Shaping a minibinder against a DUF2262 protein

The surface this binder covers is built largely from loops, with aromatic and aliphatic side chains lying among charged ones. It belongs to a DUF2262 domain-containing protein from Bacteroidales.

Target sequence: MEDKVFGTLSFRFGWTKKEQIRFFDKLYNVRIRTSSLKDELPTEIQQHSYLSFEVEKNTICEKAKILIDNFIDVNKEQISEQLGIQAIENLATLLTPYEVLFFKNGKYAILFQTKWSESDMCILCDGANLKVDEGYILEFEY

The binder has 70 residues and meets this surface with two helices and their connecting loop.

Starting sequence: SDEAERNRRALERIREFILQLKKKDREAGEPNERIEEIHDDIVKLLEELKTSDDPSAIFQKILDIIDAAQ

Folding the sequences together gives this model.
């Protein structure tokens, strides 16, 4: 389908496209996804959130890195035990962003695979307010 | 209440099933229309749940879909 804001989208658990983002000083190919049913189009709220993300993504990713650094520091004993290492030196080796998911309520999440858990991790974005959360994204809660 | 606890357990079961559907789709390597249809039916019912007078009935409909899909 063709959306006036997102551009060309294909359906796979929502409307999707691929996009590069810079995170941890690296470029990643991620999936942009809307929380949508197959018989729905992206909403104006989702379109607005995406435009805001595109303008602010470098700042958002910098804030997200700070939150991830803190999360890892607070949980360092558990993470180090699961990985079998004594210290955590380079976050870019432990997390891989793979998706930005836009909810109908105007929030969005950046989703990460981690090396220490089969549960994904996310950064939930509510405008300028960011927090770390479980990676399981429950679209029906947003 | 017993109803509230049953609904909480139902929601947890629904969450797990949705995650398993997404895992199966990822492993398949290409879109699966049946999996997407099951997912969308469940999500539609979960949206109705937000405004429902009878959430237990909606949870049961979702559980019936899950049972039929297994």
């Amino acid at each position: 389908m063709e959306d006036k804001v997102f551009g060309t989208l294909s359906f796979r658990f929502g409307w999707t496209k691929k996009e590069q983002i810079r995170f941890f000083d690296k470029l990643y190919n991620v999936r942009i996804r809307t929380s949508s049913l197959k018989d729905e189009l992206p909403t104006e709220i989702q379109q607005h959130s995406y435009l805001s993300f595109e303008v602010e993504k470098n700042t958002i990713c910098e804030k997200a890195k700070i939150l991830i650094d803190n999360f890892i520091d607070v949980n360092k004993e558990q993470i180090s035990e699961q990985l079998g290492i004594q210290a955590i030196e380079n976050l870019a080796t432990l997390l891989t962003p793979y998706e930005v998911l836009f909810f109908k309520n105007g929030k969005y999440a950046i989703l990460f695979q981690t090396k220490w858990s089969e549960s994904d991790m996310c950064i939930l974005c509510d405008g300028a307010n960011l927090k770390v959360d479980e990676g399981y994204i429950l679209e029906f809660e947003y | 209440s017993d109803e509230a606890e049953r609904n909480r357990r139902a929601l947890e079961r629904i969450r797990e099933f949705i995650l398993q559907l997404k895992k199966k789709d990822r492993e398949a390597g290409e879109p699966n229309e049946r999996i997407e249809e099951i997912h969308d039916d469940i999500v539609k019912l979960l949206e109705e749940l937000k405004t429902s007078d009878d959430p237990s009935a909606i949870f049961q409909k979702i559980l019936d879909i899950i049972d039929a899909a297994q």

However plausible they look, the structures and binding effects here are computed, not measured. Each variant is made from, and compared with, the best design so far, called the parent.

What is the predicted effect of Gly29→Tyr + Pro31→Glu on binding?

Result: Negative. Both original loop residues only graze target Arg12, and the variant cannot be placed reliably on the target. Glycine and proline may help shape the turn between the helices.

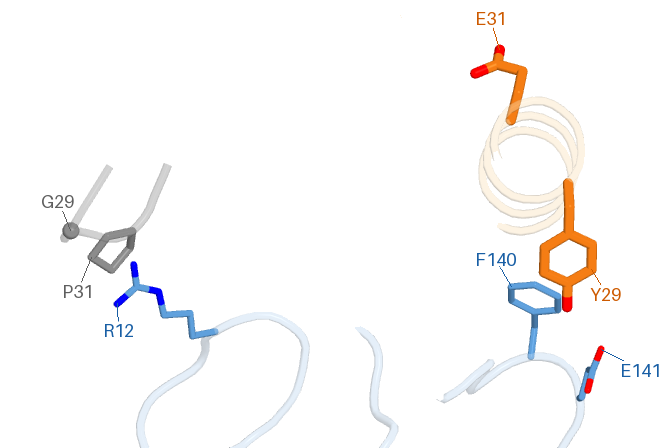
Gly29→Tyr + Pro31→Glu, laid onto the parent's pose, with old side chains gray, new ones orange, and target Arg12, Phe140 and Glu141 blue. In every panel, a dashed line is a polar contact in that particular model; the description keeps to bonds found in a majority of the models.

Is Glu30→Tyr + Lys50→Met predicted to bind less or more avidly than the parent?

Result: Less avidly. In the parent, the Glu30 backbone hydrogen-bonds to target Arg12, while Lys50 brushes target Phe140 and Tyr142. The variant yields no dependable complex, so the cause stays open.

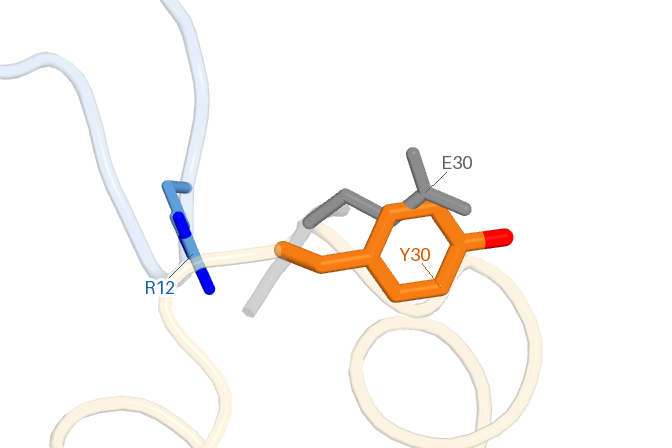
Glu30→Tyr beside target Arg12.

Should Leu19→Tyr + Glu33→Lys + Glu47→Tyr bind worse than the parent?

Result: No, predicted binding is about the same, and the parent stays. Tyr19 keeps leucine's contact with target Tyr136 and adds a hydrogen bond to target Asp120, which also pairs with binder Arg26. Reversing the charge at 33 removes a salt bridge to target Lys38, and position 47 remains peripheral. Gains and losses may cancel.

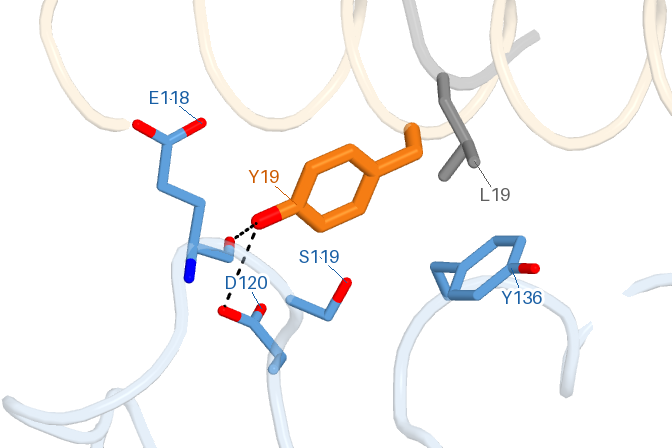
Leu19→Tyr among target Glu118, Ser119, Asp120 and Tyr136.

Might Lys44→Ile be expected to bind more poorly?

Result: No; modelled binding is similar, and the mutation is not kept. Either side chain reaches from the second helix to target Leu37, suggesting that lysine's hydrocarbon stem already supplies the nonpolar contact.

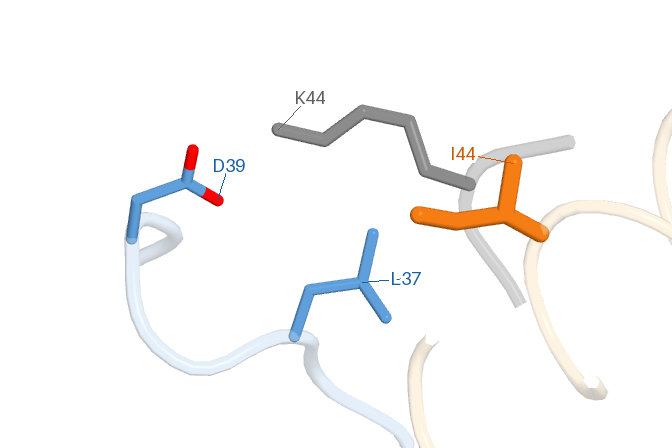
Lys44→Ile near target Leu37 and Asp39.

What does Glu36→Asn + Asp40→His do to predicted binding?

Result: It improves greatly, and this variant becomes the parent. On the second helix, Asn36 keeps glutamate's contact with target Phe11 and adds packing against target Phe13 and a hydrogen bond to its backbone. His40, like aspartate, touches target Leu37 and bonds to the backbone of target Lys38, but also rests against target Phe11 and Lys38. Binder Asp25 gains a salt bridge to target Arg31, while binder Glu30 loses its backbone bond. Neutral polar groups plausibly suit this aromatic patch better than carboxylates, though the credit cannot be divided.

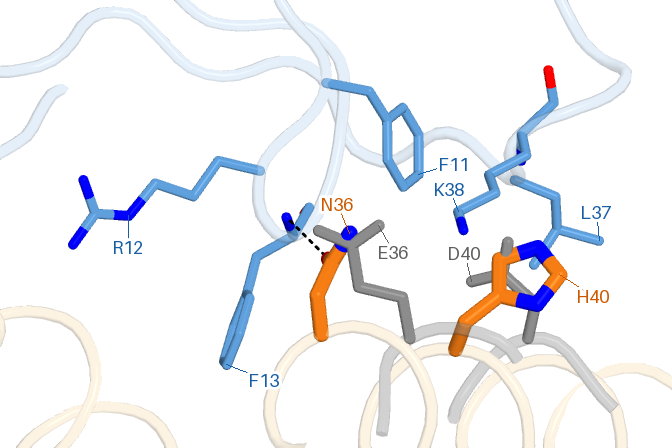
Glu36→Asn + Asp40→His with target Phe11, Phe13, Leu37 and Lys38.

Would you expect Ala28→Asn + Pro31→Leu + Val43→Met to bind less or more avidly?

Result: More avidly, by prediction, and all three carry forward. In the loop, position 28 keeps its backbone bond to target Arg12, and Leu31 lies against that arginine, which proline hardly reached. Met43 extends to target Glu139, whereas valine only skimmed target Leu37. The added packing may outweigh losses that include binder His39's hydrogen bond to target Glu139.

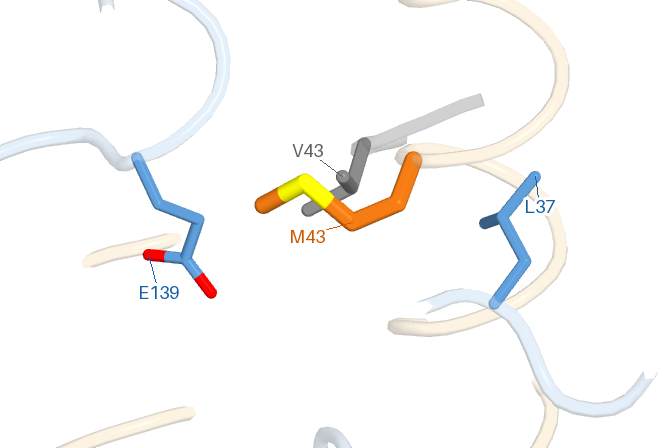
Val43→Met with target Leu37 and Glu139.

Is Arg26→Val + Gly29→Gln + Asn36→Val likely to bind worse than the parent?

Result: Yes, far worse in the prediction, with no trustworthy pose. The parent's Arg26 hydrogen-bonds to target Tyr98 and pairs with target Asp120, its Gly29 backbone bonds to target Arg12, and its Asn36 bonds to target Phe13. Valine can supply neither side chain's polar bonds, a likely part of the loss.

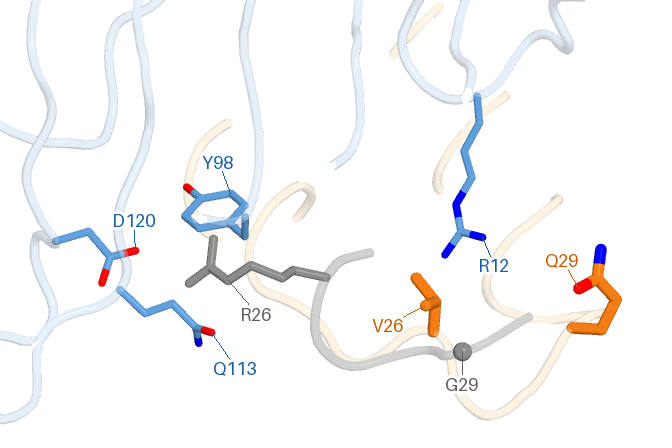
Arg26→Val and Gly29→Gln, laid onto the parent's pose, with target Arg12, Tyr98, Gln113 and Asp120.

Might Leu21→Lys + Gly29→Ser + His39→Arg bind more poorly?

Result: Yes, much poorer binding is expected, and no clear docking emerges. The parent's Leu21 and His39 both lean on target Phe13. Positive charges may be unwelcome around that ring, although the loop glycine changes too.

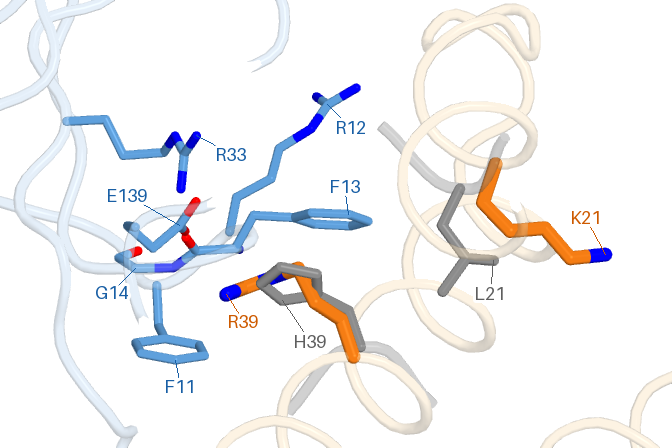
Leu21→Lys and His39→Arg, laid onto the parent's pose, near target Phe13, Arg33 and Glu139.

What is the modelled effect of Leu19→Tyr + Leu21→Phe + Gly29→Ala?

Result: Strongly negative, and the pose is uncertain. The parent's leucines contact target Tyr136 and Phe13. Tyr19 was tolerated earlier, which casts suspicion on the other mutations. Every variant replacing Gly29 has lacked a reliable pose, but none changes it alone.

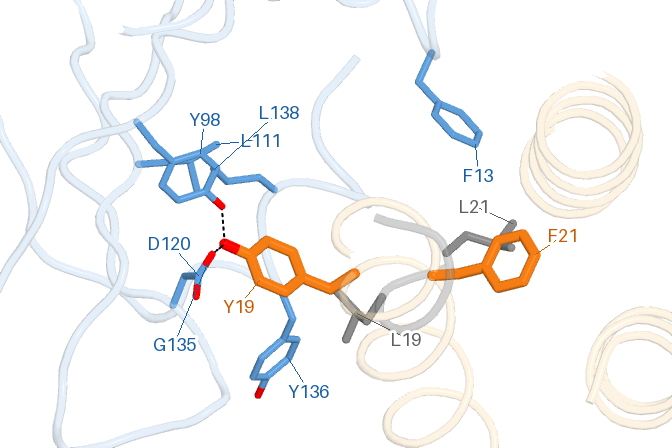
Leu19→Tyr and Leu21→Phe near target Phe13, Asp120 and Tyr136.

Should Asp25→Gln + Leu31→Phe bind less or more avidly than the parent?

Result: Far less avidly, as computed. Asp25, on the first helix, forms salt bridges with target Arg12 and Arg31; neutral glutamine retains only the contact with target Phe13. Phe31 loses leucine's packing against target Arg12, and binder His40 loses contacts too. The missing charge is a plausible cause, though not isolated.

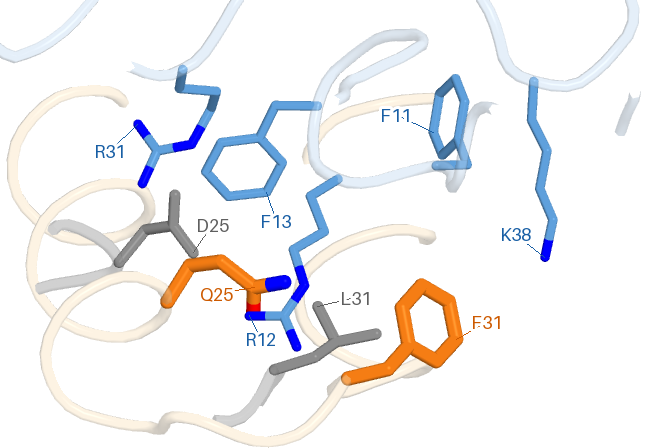
Asp25→Gln + Leu31→Phe with target Phe11, Arg12, Phe13 and Arg31.

Should Asn36→Ser bind worse than the parent?

Result: Yes, predicted binding is far worse. Serine scarcely reaches target Phe13 and loses the hydrogen bond to its backbone. Binder Leu21 and His40 also lose contacts, suggesting that asparagine's longer amide helps seat this whole region.

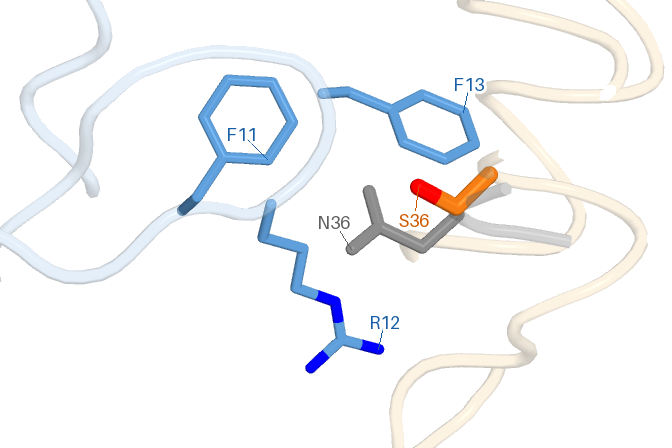
Asn36→Ser beside target Phe11, Arg12 and Phe13.

Might poorer binding be expected from Ile35→Trp + Met43→Val?

Result: Yes, a large drop is predicted. Trp35 contacts target Phe13 as isoleucine did, Val43 trades target Glu139 for Leu37, and binder His40 leaves target Phe11. Tryptophan's bulk, valine's shorter reach or both could be responsible.

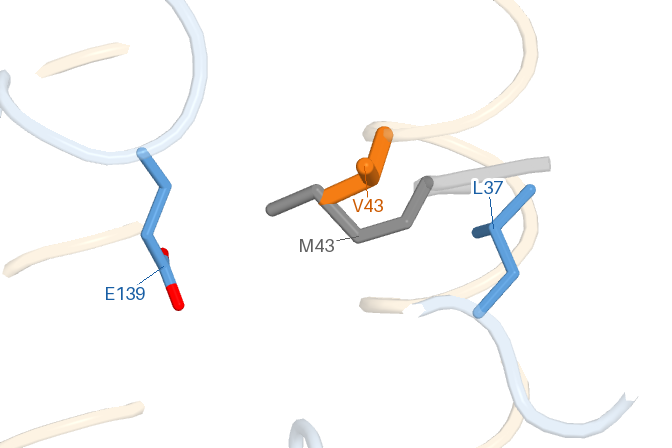
Met43→Val with target Leu37 and Glu139.

What is the computed effect of Arg26→Lys on binding?

Result: Strongly negative. Lysine keeps the salt bridge to target Asp120 and still touches target Tyr98, but loses the hydrogen bond to that tyrosine and the contact with target Gln113. A new pairing of binder Glu47 with target Lys104 does not compensate. Arginine's broad, flat guanidinium group seems to matter beyond its charge.

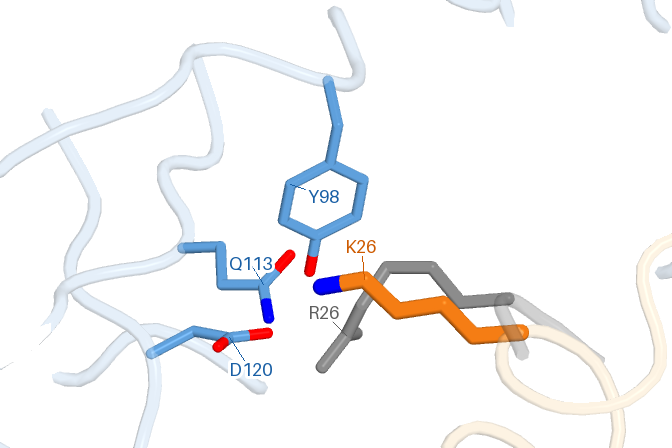
Arg26→Lys with target Tyr98, Gln113 and Asp120.

Is Leu46→Gly expected to bind less or more avidly?

Result: More avidly in the model, making this the parent. Position 46, on the second helix, gives up most of its contact with target Phe140, and binder Lys22 loses its salt bridge to target Glu139. However, binder Ile14 now meets target Leu138, binder Leu19 meets target Ser119, and binder Lys23 bonds to the backbone of target Glu118. Glycine usually destabilizes helices, but removing bulk here may let the first helix settle closer.

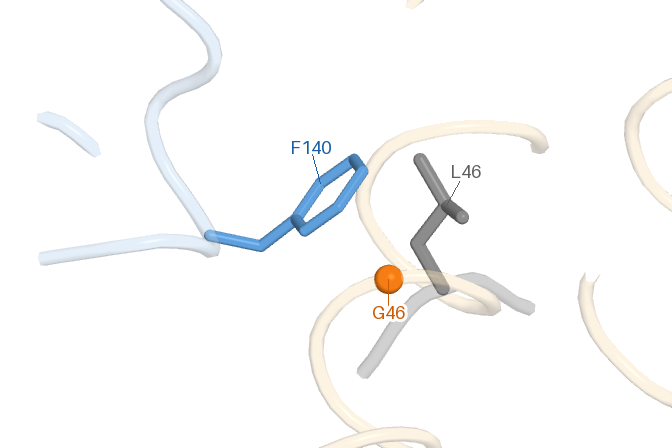
Leu46→Gly beside target Phe140.

Would Leu21→Met + Glu30→Val + Gly46→Ala bind worse than the parent?

Result: Yes, much worse by prediction. Met21 still rests on target Phe13, position 30 still only grazes target Arg12, and Ala46 restores packing against target Phe140. These contacts do not explain the drop.

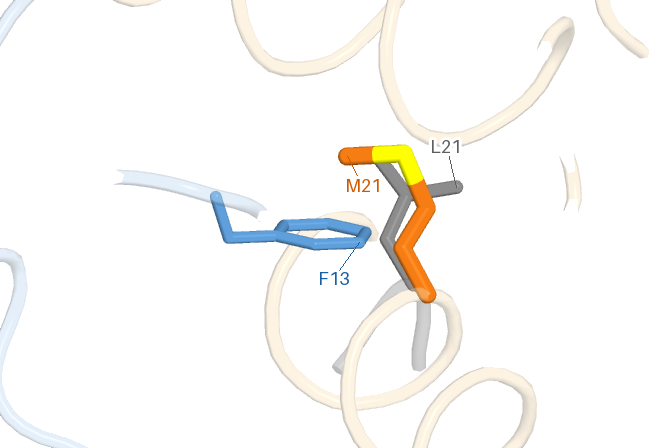
Leu21→Met beside target Phe13.

Might Ile14→Val + Lys22→Leu bind more poorly?

Result: Yes, poorer binding is expected. Val14 still touches target Leu138. Leu22 keeps contact with target Phe13, adds target Tyr136 and removes a positive charge near target Arg33, all seemingly helpful. Yet despite gains elsewhere, binder Arg15, Leu21 and Asp25 each lose an interaction, which may tip the balance.

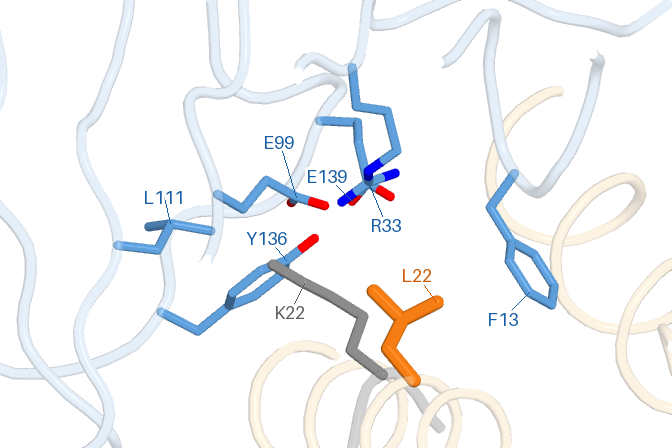
Lys22→Leu among target Phe13, Arg33, Tyr136 and Glu139.

What is the predicted effect of Glu16→Asp + Asp25→Glu?

Result: Strongly negative. The shorter Asp16 no longer reaches target Tyr136. The longer Glu25 keeps aspartate's contacts, including the salt bridges to target Arg12 and Arg31, but binder Leu21, Gly29 and His40 lose interactions. With both charges preserved, length at one or both positions appears to matter.

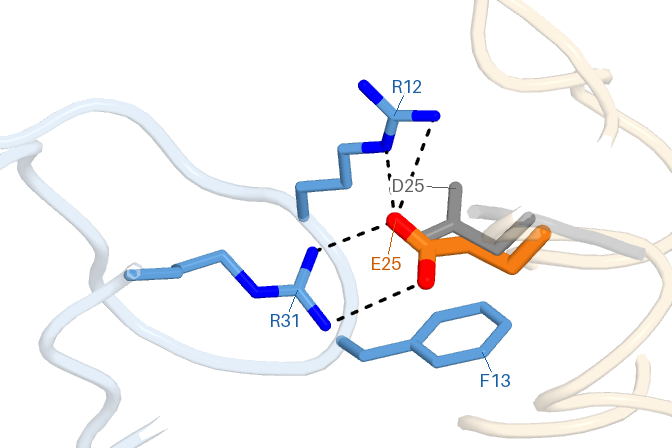
Asp25→Glu with target Arg12, Phe13 and Arg31.

The best design overall carries Ala28→Asn + Pro31→Leu + Glu36→Asn + Asp40→His + Val43→Met + Leu46→Gly. Its interface is modelled with confidence, and it is predicted to bind far better than the start.

Final sequence: SDEAERNRRALERIREFILQLKKKDRENGELNERINEIHHDIMKLGEELKTSDDPSAIFQKILDIIDAAQ

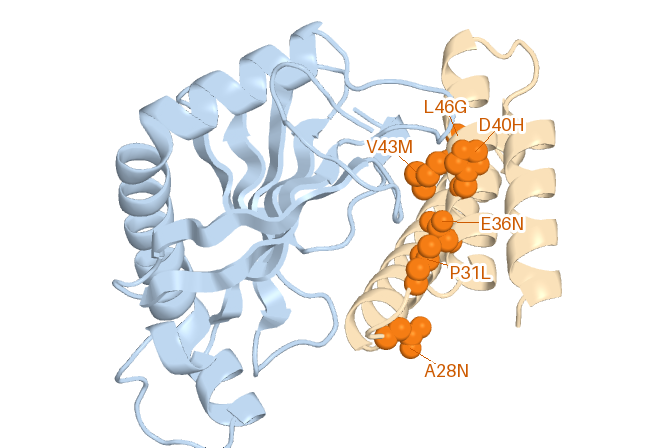
The whole final complex, with the target pale blue, the binder pale orange and side chains that differ from the start as orange spheres.

The predictions favor a binder that surrounds target Phe13 and Phe11 with nonpolar and neutral polar side chains, here Leu21, Ile35, Asn36, His39 and His40. They also favor precisely fitted charges: a short acid at binder position 25 for target Arg12 and Arg31, and arginine at 26 for target Tyr98 and Asp120. Along the first helix, binder Ile14, Arg15, Glu16, Ile18 and Leu19 cover target Tyr136 and Leu138.

Single mutations give the firmest support to binder Arg26, Asn36 and Gly46. The case for its Asp25, Gly29, His40 and the longer nonpolar Leu31 and Met43 rests on combined mutations, while position 44 accepts lysine or isoleucine. The predictions argue against replacing the loop glycine, restoring the acid pair at 36 and 40, adding bulk at 46, or assuming that a side chain of the same charge will do the same job.